# Minibinder design against the DeaD helicase C-terminal domain

The target is the helicase C-terminal domain of the ATP-dependent RNA helicase DeaD from Mycobacterium tuberculosis.

Target sequence: NISQSYIQVARKMDALTRVLEVEPFEAMIVFVRTKQATEEIAEKLRARGFSAAAISGDVPQAQRERTITALRDGDIDILVATDVAARGLDVERISHVLNYDIPHDTESYVHRIGRTGRAGRSGAALIFVSPRELHLLKAIEKATRQTLTEAQLPTVEDVN

Starting binder sequence: HRRRNGRSSEEQEREEKRLEDEIEELEEYINQIEKLLAKLKNMLKNVPEGDEEEREELEELIEGTKEFIADVEREKKEAEEALRRVRQ

Co-folded model of the target and the binder:
């Protein structure tokens, strides 16, 4: 069973950092649209002390396999990926899917959220939505026949 | 004659590669969103007669999706123009 929500955000990297600091998760996959963004975001997360790595179509197969193994084994907790690089990924530890970039169609959406909630586990799927992407989000809701709950970024006043 | 725009040759090559990747990724993004648009249009064709609320909702989504595609097309055109300048 996978909960599905979205957060309207002005600056996605700031929102990502806030979620990672306050949201309890075991392992997270962060979906981004571009190969360059996977490296940039993973690097920024590492600079902030998070255990993150990137995969994309430009990453050699051997490195891809090492990264996936590290995610499975708990040596990294955050994987930043494109859709292509994450296809078929089967890691039970993934408790969260974060759509940093909104998925482009129904197949992409279904594939992405299916990276969590495996082997009878619960999972959470979250979408970051900029103002100009709101129509695309609503189109995806309509096409997938899913209802997404709007969420807010956690605040300092959240329960300790 | 080539012009130096305050960048080293390595910086120019990195910028050219970045722009080429960006254009390719924008093209794929547009293709993917156009598939979503086609699905919405097919759903509109299947709205039962008399369900005007559903029809109006789909028409709004279709129009908004078209506008988003147009925005991405403009981004692609800007990247193509930037690439032409780098290659001069």
């Amino acid at each position: 069973n996978i909960s599905q929500s979205y957060i309207q955000v002005a600056r996605k990297m700031d929102a990502l950092t806030r979620v990672l600091e306050v949201e309890p998760f075991e392992a997270m996959i962060v979906f981004v649209r571009t190969k360059q963004a996977t490296e940039e975001i993973a690097e920024k997360l590492r600079a902030r002390g998070f255990s993150a790595a990137a995969i994309s179509g430009d990453v050699p197969q051997a490195q891809r396999e090492r990264t996936i193994t590290a995610l499975r084994d708990g040596d990294i907790d955050i994987l930043v990926a494109t859709d292509v690089a994450a296809r078929g990924l089967d890691v039970e530890r993934i408790s969260h899917v974060l759509n940093y970039d909104i998925p482009h169609d129904t197949e992409s959406y279904v594939h992405r959220i299916g990276r969590t909630g495996r082997a009878g586990r619960s999972g959470a799927a979250l979408i970051f939505v900029s103002p100009r992407e709101l129509h695309l989000l609503k189109a995806i809701e309509k096409a997938t026949r899913q209802t997404l709950t709007e969420a807010q970024l956690p605040t300092v006043e959240d329960v300790n | 004659h080539r012009r130096r725009n305050g960048r080293s040759s390595e910086e120019q090559e990195r910028e050219e590669k970045r722009l080429e990747d960006e254009i390719e990724e924008l093209e794929e993004y547009i293709n993917q969103i156009e598939k979503l648009l086609a699905k919405l249009k097919n759903m509109l064709k299947n709205v039962p007669e008399g369900d005007e609320e559903e029809r109006e909702e789909l028409e709004e989504l279709i129009e908004g999706t078209k506008e988003f595609i147009a925005d991405v097309e403009r981004e692609k055109k800007e990247a193509e123009e930037a690439l032409r300048r780098v290659r001069q």

Nothing here is measured in a lab: structures and outcomes alike are computed predictions.

## Asp21Glu/Leu36Met

Asp21Glu/Leu36Met is flagged for a predicted affinity loss and is dropped. In binder helix 1, Asp21 only grazes target Lys35, while the longer Glu21 sits near the like charge of target Asp58. Leu36 rests against target Ala139 and Ile140; Met36 keeps Ala139 but trades Ile140 for Asp105 and Ala143. Either the repulsion or the altered packing could be responsible.

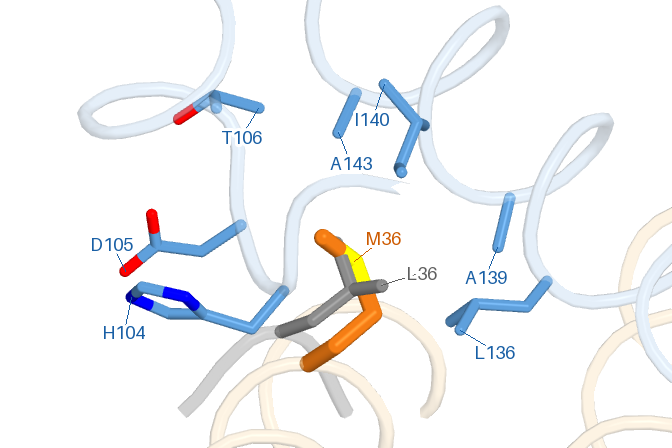
Leu36Met, with the old side chain gray, the new one orange, and target residues including Asp105, Ala139, Ile140 and Ala143 blue. Only one of the repeated predictions is pictured each time, with dashes for its possible hydrogen bonds; the description keeps to bonds found in a majority of the models.

## Glu22Leu/Leu40Ile

The predicted call on Glu22Leu/Leu40Ile is enhanced binding. In helix 1, Glu22 has no lasting target contact, whereas Leu22 lies against target Thr34. Ile40 keeps leucine's contact with target Ala139 and adds Lys142. Binder Glu25 also gains packing against target Lys35, and binder Tyr29 a hydrogen bond to the backbone of target Ile102. Added nonpolar contact plausibly helps, though neither mutation can be credited alone. This variant becomes the parent sequence.

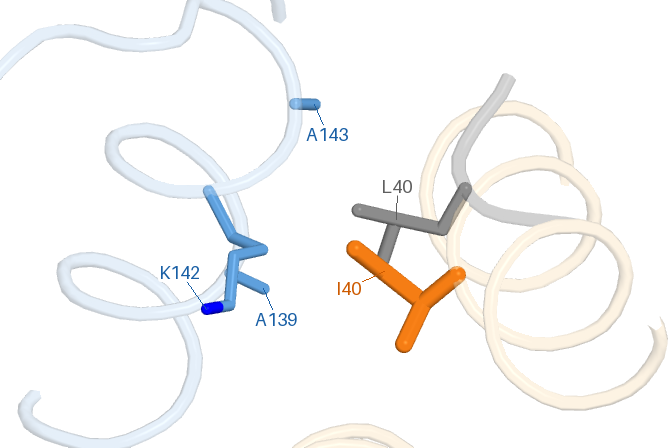
Leu40Ile beside target Ala139, Lys142 and Ala143.

## Glu25Tyr

With Glu25Tyr, the binder is predicted to grip the target less well. Glu25, in helix 1, lies across target Thr34 and Lys35 and hydrogen-bonds to the Lys35 backbone. Tyr25 exchanges all of this for contact with target Arg33. Binder Leu22 loses Thr34, and binder Tyr29 loses Arg33 and its bond to Ile102. New contacts from binder Tyr29 to target Leu136 and binder Gln32 to target Asp105 apparently do not compensate. The parent sequence stays.

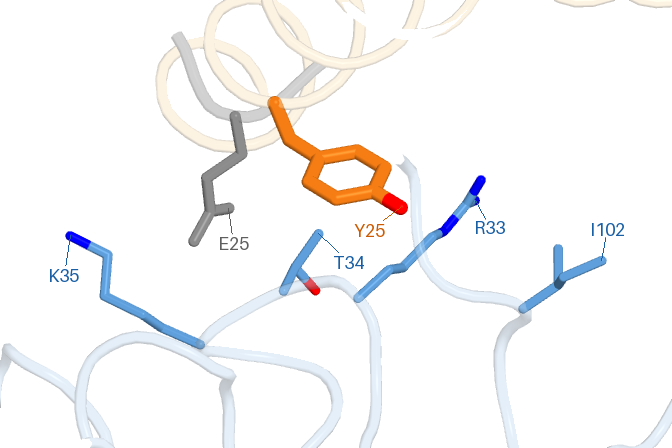
Glu25Tyr with target Arg33, Thr34, Lys35 and Ile102.

## Leu58Ala/Glu60Thr

In a word, the prediction for Leu58Ala/Glu60Thr is worse. Both mutations shorten side chains in helix 2. Leu58 meets target Lys142, but Ala58 holds no steady contact. Glu60 packs against and hydrogen-bonds to target His135, which Thr60 only brushes. Lost reach at either position could explain the result, and both mutations are discarded.

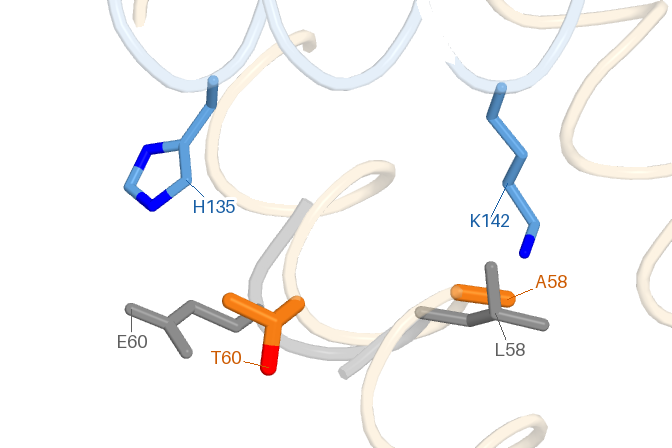
Leu58Ala/Glu60Thr with target His135 and Lys142.

## Glu25Asp

Glu25Asp is computed to be binding-neutral. The shorter acid preserves the packing against target Thr34 and Lys35 and the backbone hydrogen bond, and adds a salt bridge to Lys35. Binder Asp21 loses its own bridge to that lysine, while binder Lys17 no longer sits near its like charge. One salt bridge seems simply to replace another, and the parent sequence keeps Glu25.

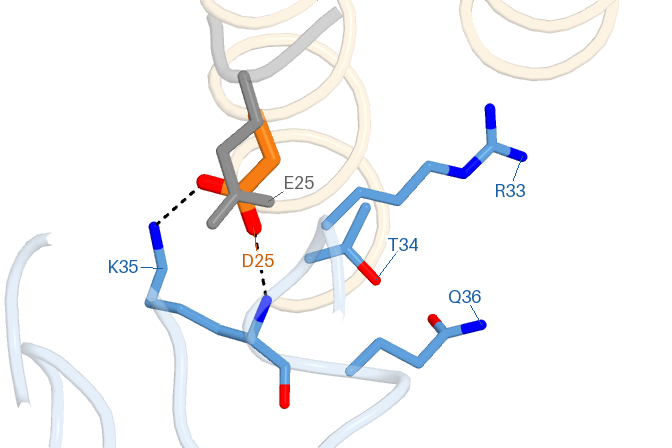
Glu25Asp with target Arg33, Thr34, Lys35 and Gln36.

## Glu24Lys/Glu34Lys

Introduced into this binder, Glu24Lys/Glu34Lys is a neutral change for predicted binding. Neither helix 1 position engages the target steadily before or after, which probably explains why the charge reversals are tolerated. Neither is carried forward.

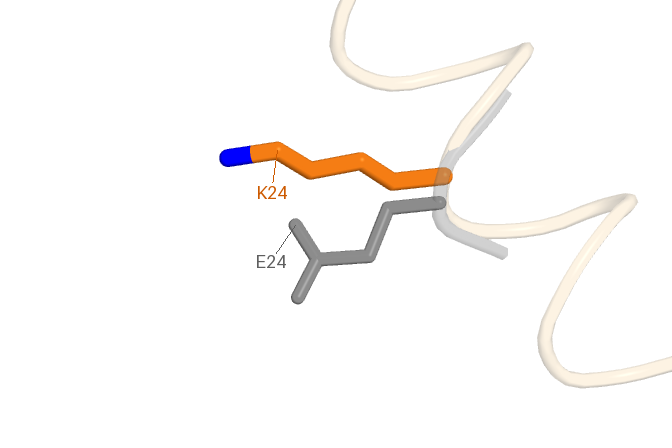
Glu24Lys, with no target residue close enough to be drawn.

## Thr65Ile

Thr65Ile is flagged as leaving predicted affinity about unchanged. In helix 2, Thr65 lightly touches target His135, Leu136 and Ala139, and the nonpolar Ile65 settles onto Ala139. Meanwhile, binder Glu60 loses its hydrogen bond and packing with His135, and binder Leu61 loses target Lys142. The gain and losses may cancel, and Thr65 stays.

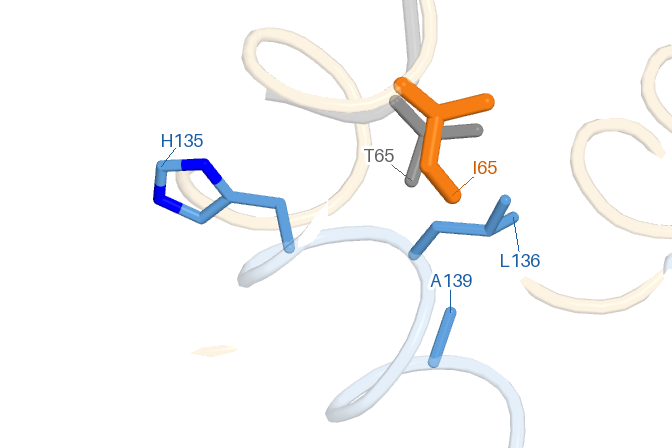
Thr65Ile beside target His135, Leu136 and Ala139.

## Leu22Gln/Ile40His

For Leu22Gln/Ile40His, the predicted call is greatly reduced binding. Gln22 gives up leucine's contact with target Thr34, and His40 keeps target Ala139 but loses Lys142. Binder Arg18 also loses its hydrogen bond and packing with target Gln36, although binder Lys17 is no longer close to target Lys35. More polar side chains appear to suit at least one of these packing sites poorly, but the pair cannot show which. The parent sequence stands.

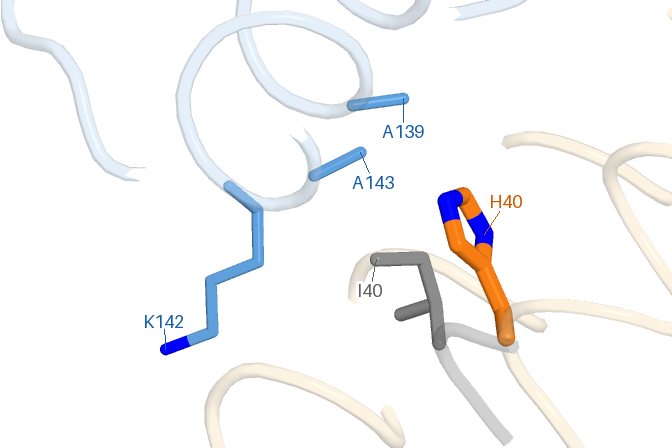
Ile40His beside target Ala139, Lys142 and Ala143.

## Tyr29Arg

With Tyr29Arg, the modelled grip on the target weakens. Tyr29, in helix 1, rests against target Arg33 and His104 and hydrogen-bonds to the Ile102 backbone. Arg29 keeps both packing partners and bonds to His104 instead, but places a positive charge beside Arg33. Binder Glu25 picks up Arg33, while binder Arg18 and Asp21 lose their bonds to target Gln36 and Lys35. Charge repulsion and the lost bonds are plausible causes. Tyr29 is retained.

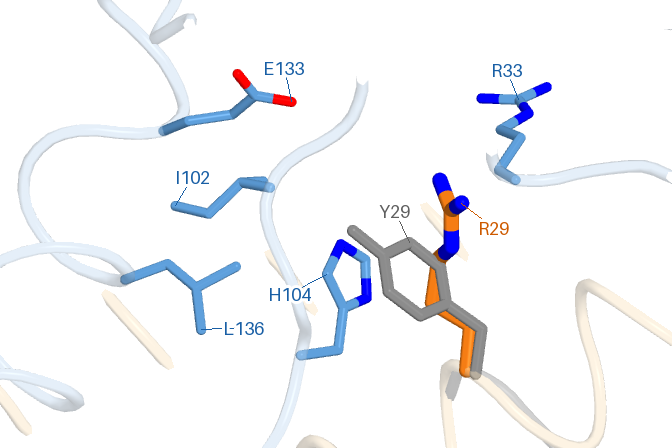
Tyr29Arg with target Arg33, Ile102, His104, Glu133 and Leu136.

## Ile40Val/Phe68Leu

Summed up in a word, the prediction for Ile40Val/Phe68Leu is neutral. Val40 only skims target Ala139, where Ile40 engages both Ala139 and Lys142. In helix 2, Leu68 keeps phenylalanine's contacts with target Arg132 and Leu136 but loses Glu133. Binder Leu22 and Glu25 also stop packing against target Thr34 and Lys35, respectively, and Tyr29 loses its bond to target Ile102. The contacts do not explain why these losses are tolerated. The variant is not adopted.

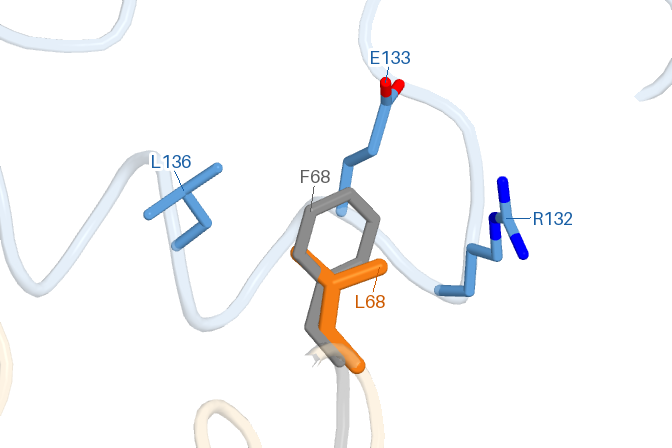
Phe68Leu with target Arg132, Glu133 and Leu136.

## Leu61Ile

Leu61Ile is a predicted gain for binding. In helix 2 of the parent sequence, Leu61 contacts target Lys138 and Lys142; Ile61 holds both and adds Ala139. Branching nearer the backbone may fit this stretch of target helix more closely. Binder Glu60 loses its hydrogen bond and packing with target His135, suggesting those contacts are dispensable. Ile61 joins the parent sequence.

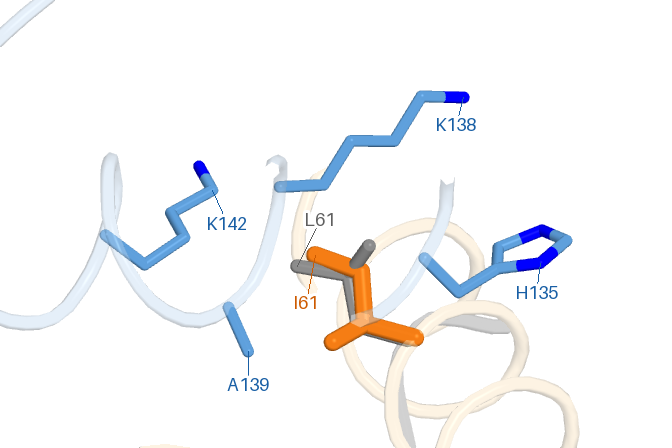
Leu61Ile with target His135, Lys138, Ala139 and Lys142.

## Leu36Phe

Introduced into this binder, Leu36Phe improves predicted binding. In the parent sequence, Leu36 packs only against target Ala139. Phe36 spans target loop residues Asp105 and Thr106 and helical residues Leu136, Ala139, Ile140 and Ala143. The broad, rigid ring probably fills this largely nonpolar patch more fully than leucine or the earlier methionine. Phe36 is carried forward.

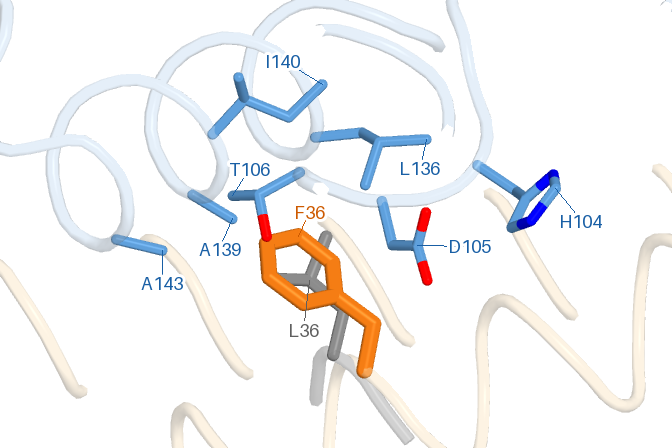
Leu36Phe with target residues including Asp105, Thr106, Leu136, Ala139, Ile140 and Ala143.

## Glu16Val

The flag on Glu16Val is no expected change in affinity. Neither glutamate nor valine makes a stable target contact from this helix 1 position, so there is probably little to gain or lose. The parent sequence keeps Glu16.

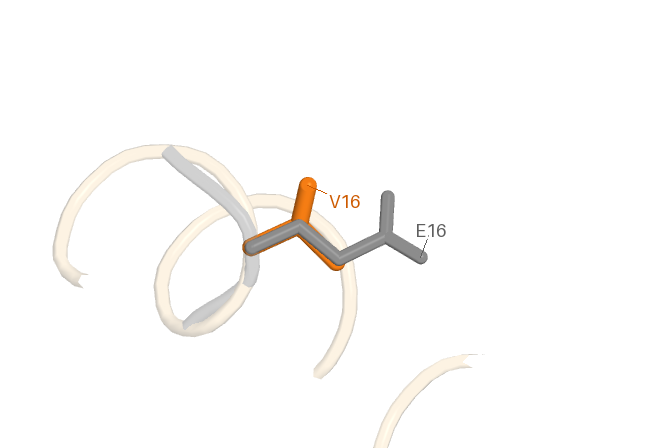
Glu16Val, with no target residue near enough to be shown.

## Glu25Asp with Phe36 and Ile61 present

On the updated parent sequence, the predicted call for Glu25Asp is essentially unchanged binding. Asp25 again preserves glutamate's contacts with target Thr34 and Lys35, including the backbone hydrogen bond, and takes over the Lys35 salt bridge from binder Asp21. The two acids appear interchangeable here, and Glu25 stays.

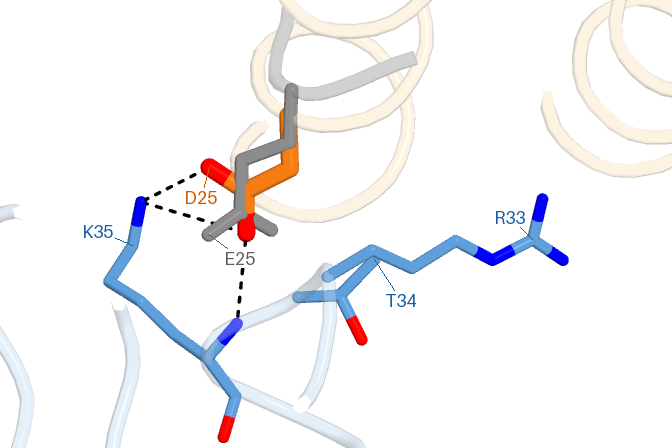
Glu25Asp beside target Arg33, Thr34 and Lys35.

## Glu54Tyr

With Glu54Tyr, the binder is expected to grip the target about the same. Glu54, in helix 2, forms a salt bridge with target Lys142, which Tyr54 scarcely reaches. Other binder residues, including Glu57, also engage that lysine and may make this bridge expendable. The mutation is not kept.

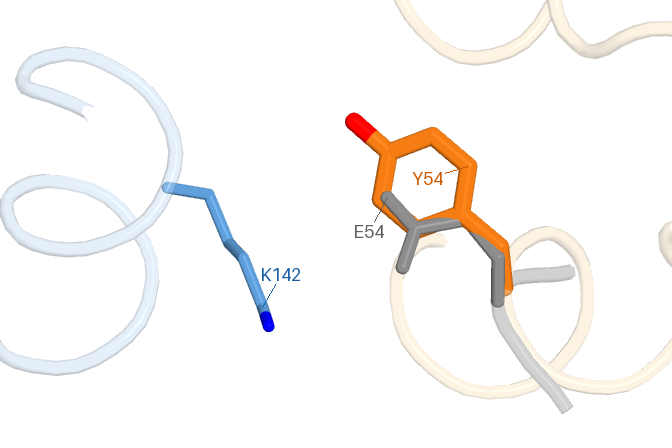
Glu54Tyr beside target Lys142.

## Glu25Tyr with Phe36 and Ile61 present

Put briefly, the prediction for Glu25Tyr on this parent sequence is far worse. Tyr25 lies against target Arg33 and Thr34 but gives up glutamate's packing and backbone hydrogen bond with Lys35. Binder Arg18 loses its hydrogen bond to target Gln36, and binder Leu22 and Tyr29 part from Thr34 and Arg33, respectively. As before, the bulky ring seems both to remove a polar anchor and to unsettle its neighbours. The variant is dropped.

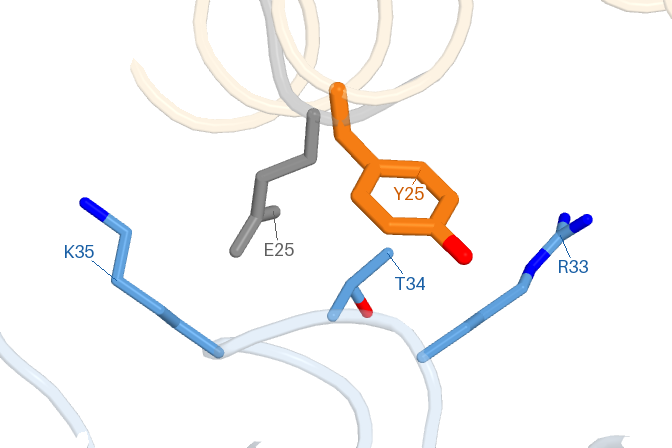
Glu25Tyr beside target Arg33, Thr34 and Lys35.

## Glu22Leu/Leu36Phe/Leu40Ile/Leu61Ile

The best design overall carries Glu22Leu/Leu36Phe/Leu40Ile/Leu61Ile. It is predicted to bind far better than the starting design, and its interface is modelled with confidence.

Final binder sequence: HRRRNGRSSEEQEREEKRLEDLIEELEEYINQIEKFLAKIKNMLKNVPEGDEEEREELEEIIEGTKEFIADVEREKKEAEEALRRVRQ

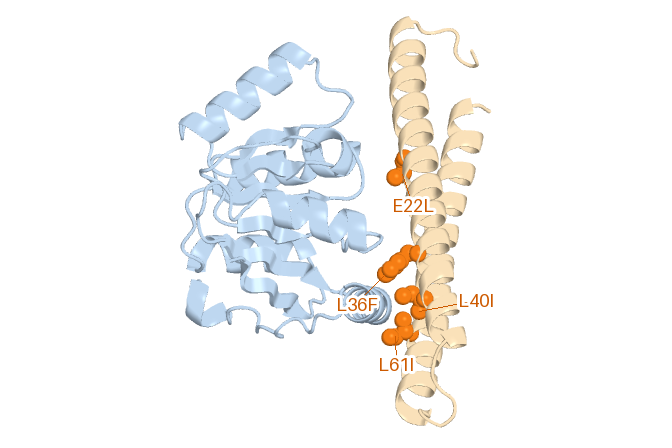
The whole final complex, with the target pale blue, the binder pale orange and the side chains that differ from the start as orange spheres.

## What this target wants from a binder

The predictions favor well-fitted hydrophobic side chains against the target helix from Leu136 to Ala143. The clearest evidence is for phenylalanine at binder position 36 and isoleucine at 61, each tested alone. Leu22, against target Thr34, and Ile40, against target Ala139, are favored as a pair. Binder Phe68 covers target Arg132 and Leu136, although leucine is tolerated there alongside Val40.

Around target Arg33 to Lys35, the predictions favor an acid at binder position 25, either glutamate or aspartate, to accept the Lys35 backbone hydrogen bond. They prefer tyrosine to arginine at 29, against target Arg33 and His104. In the final model, salt bridges also link binder Asp21 to target Lys35, Glu54 and Glu57 to target Lys142, and Glu75 to target Arg33 and Arg132. Of those acids, only Glu54 is tested alone, and it appears replaceable.

The predictions argue against tyrosine at 25, a positive charge at 29, and making 22 and 40 polar together. They also disfavor the pairs Asp21Glu/Leu36Met and Leu58Ala/Glu60Thr. Thr65Ile brings no predicted benefit, and neither do the mutations at binder positions 16, 24 and 34, which lack steady contact with the target.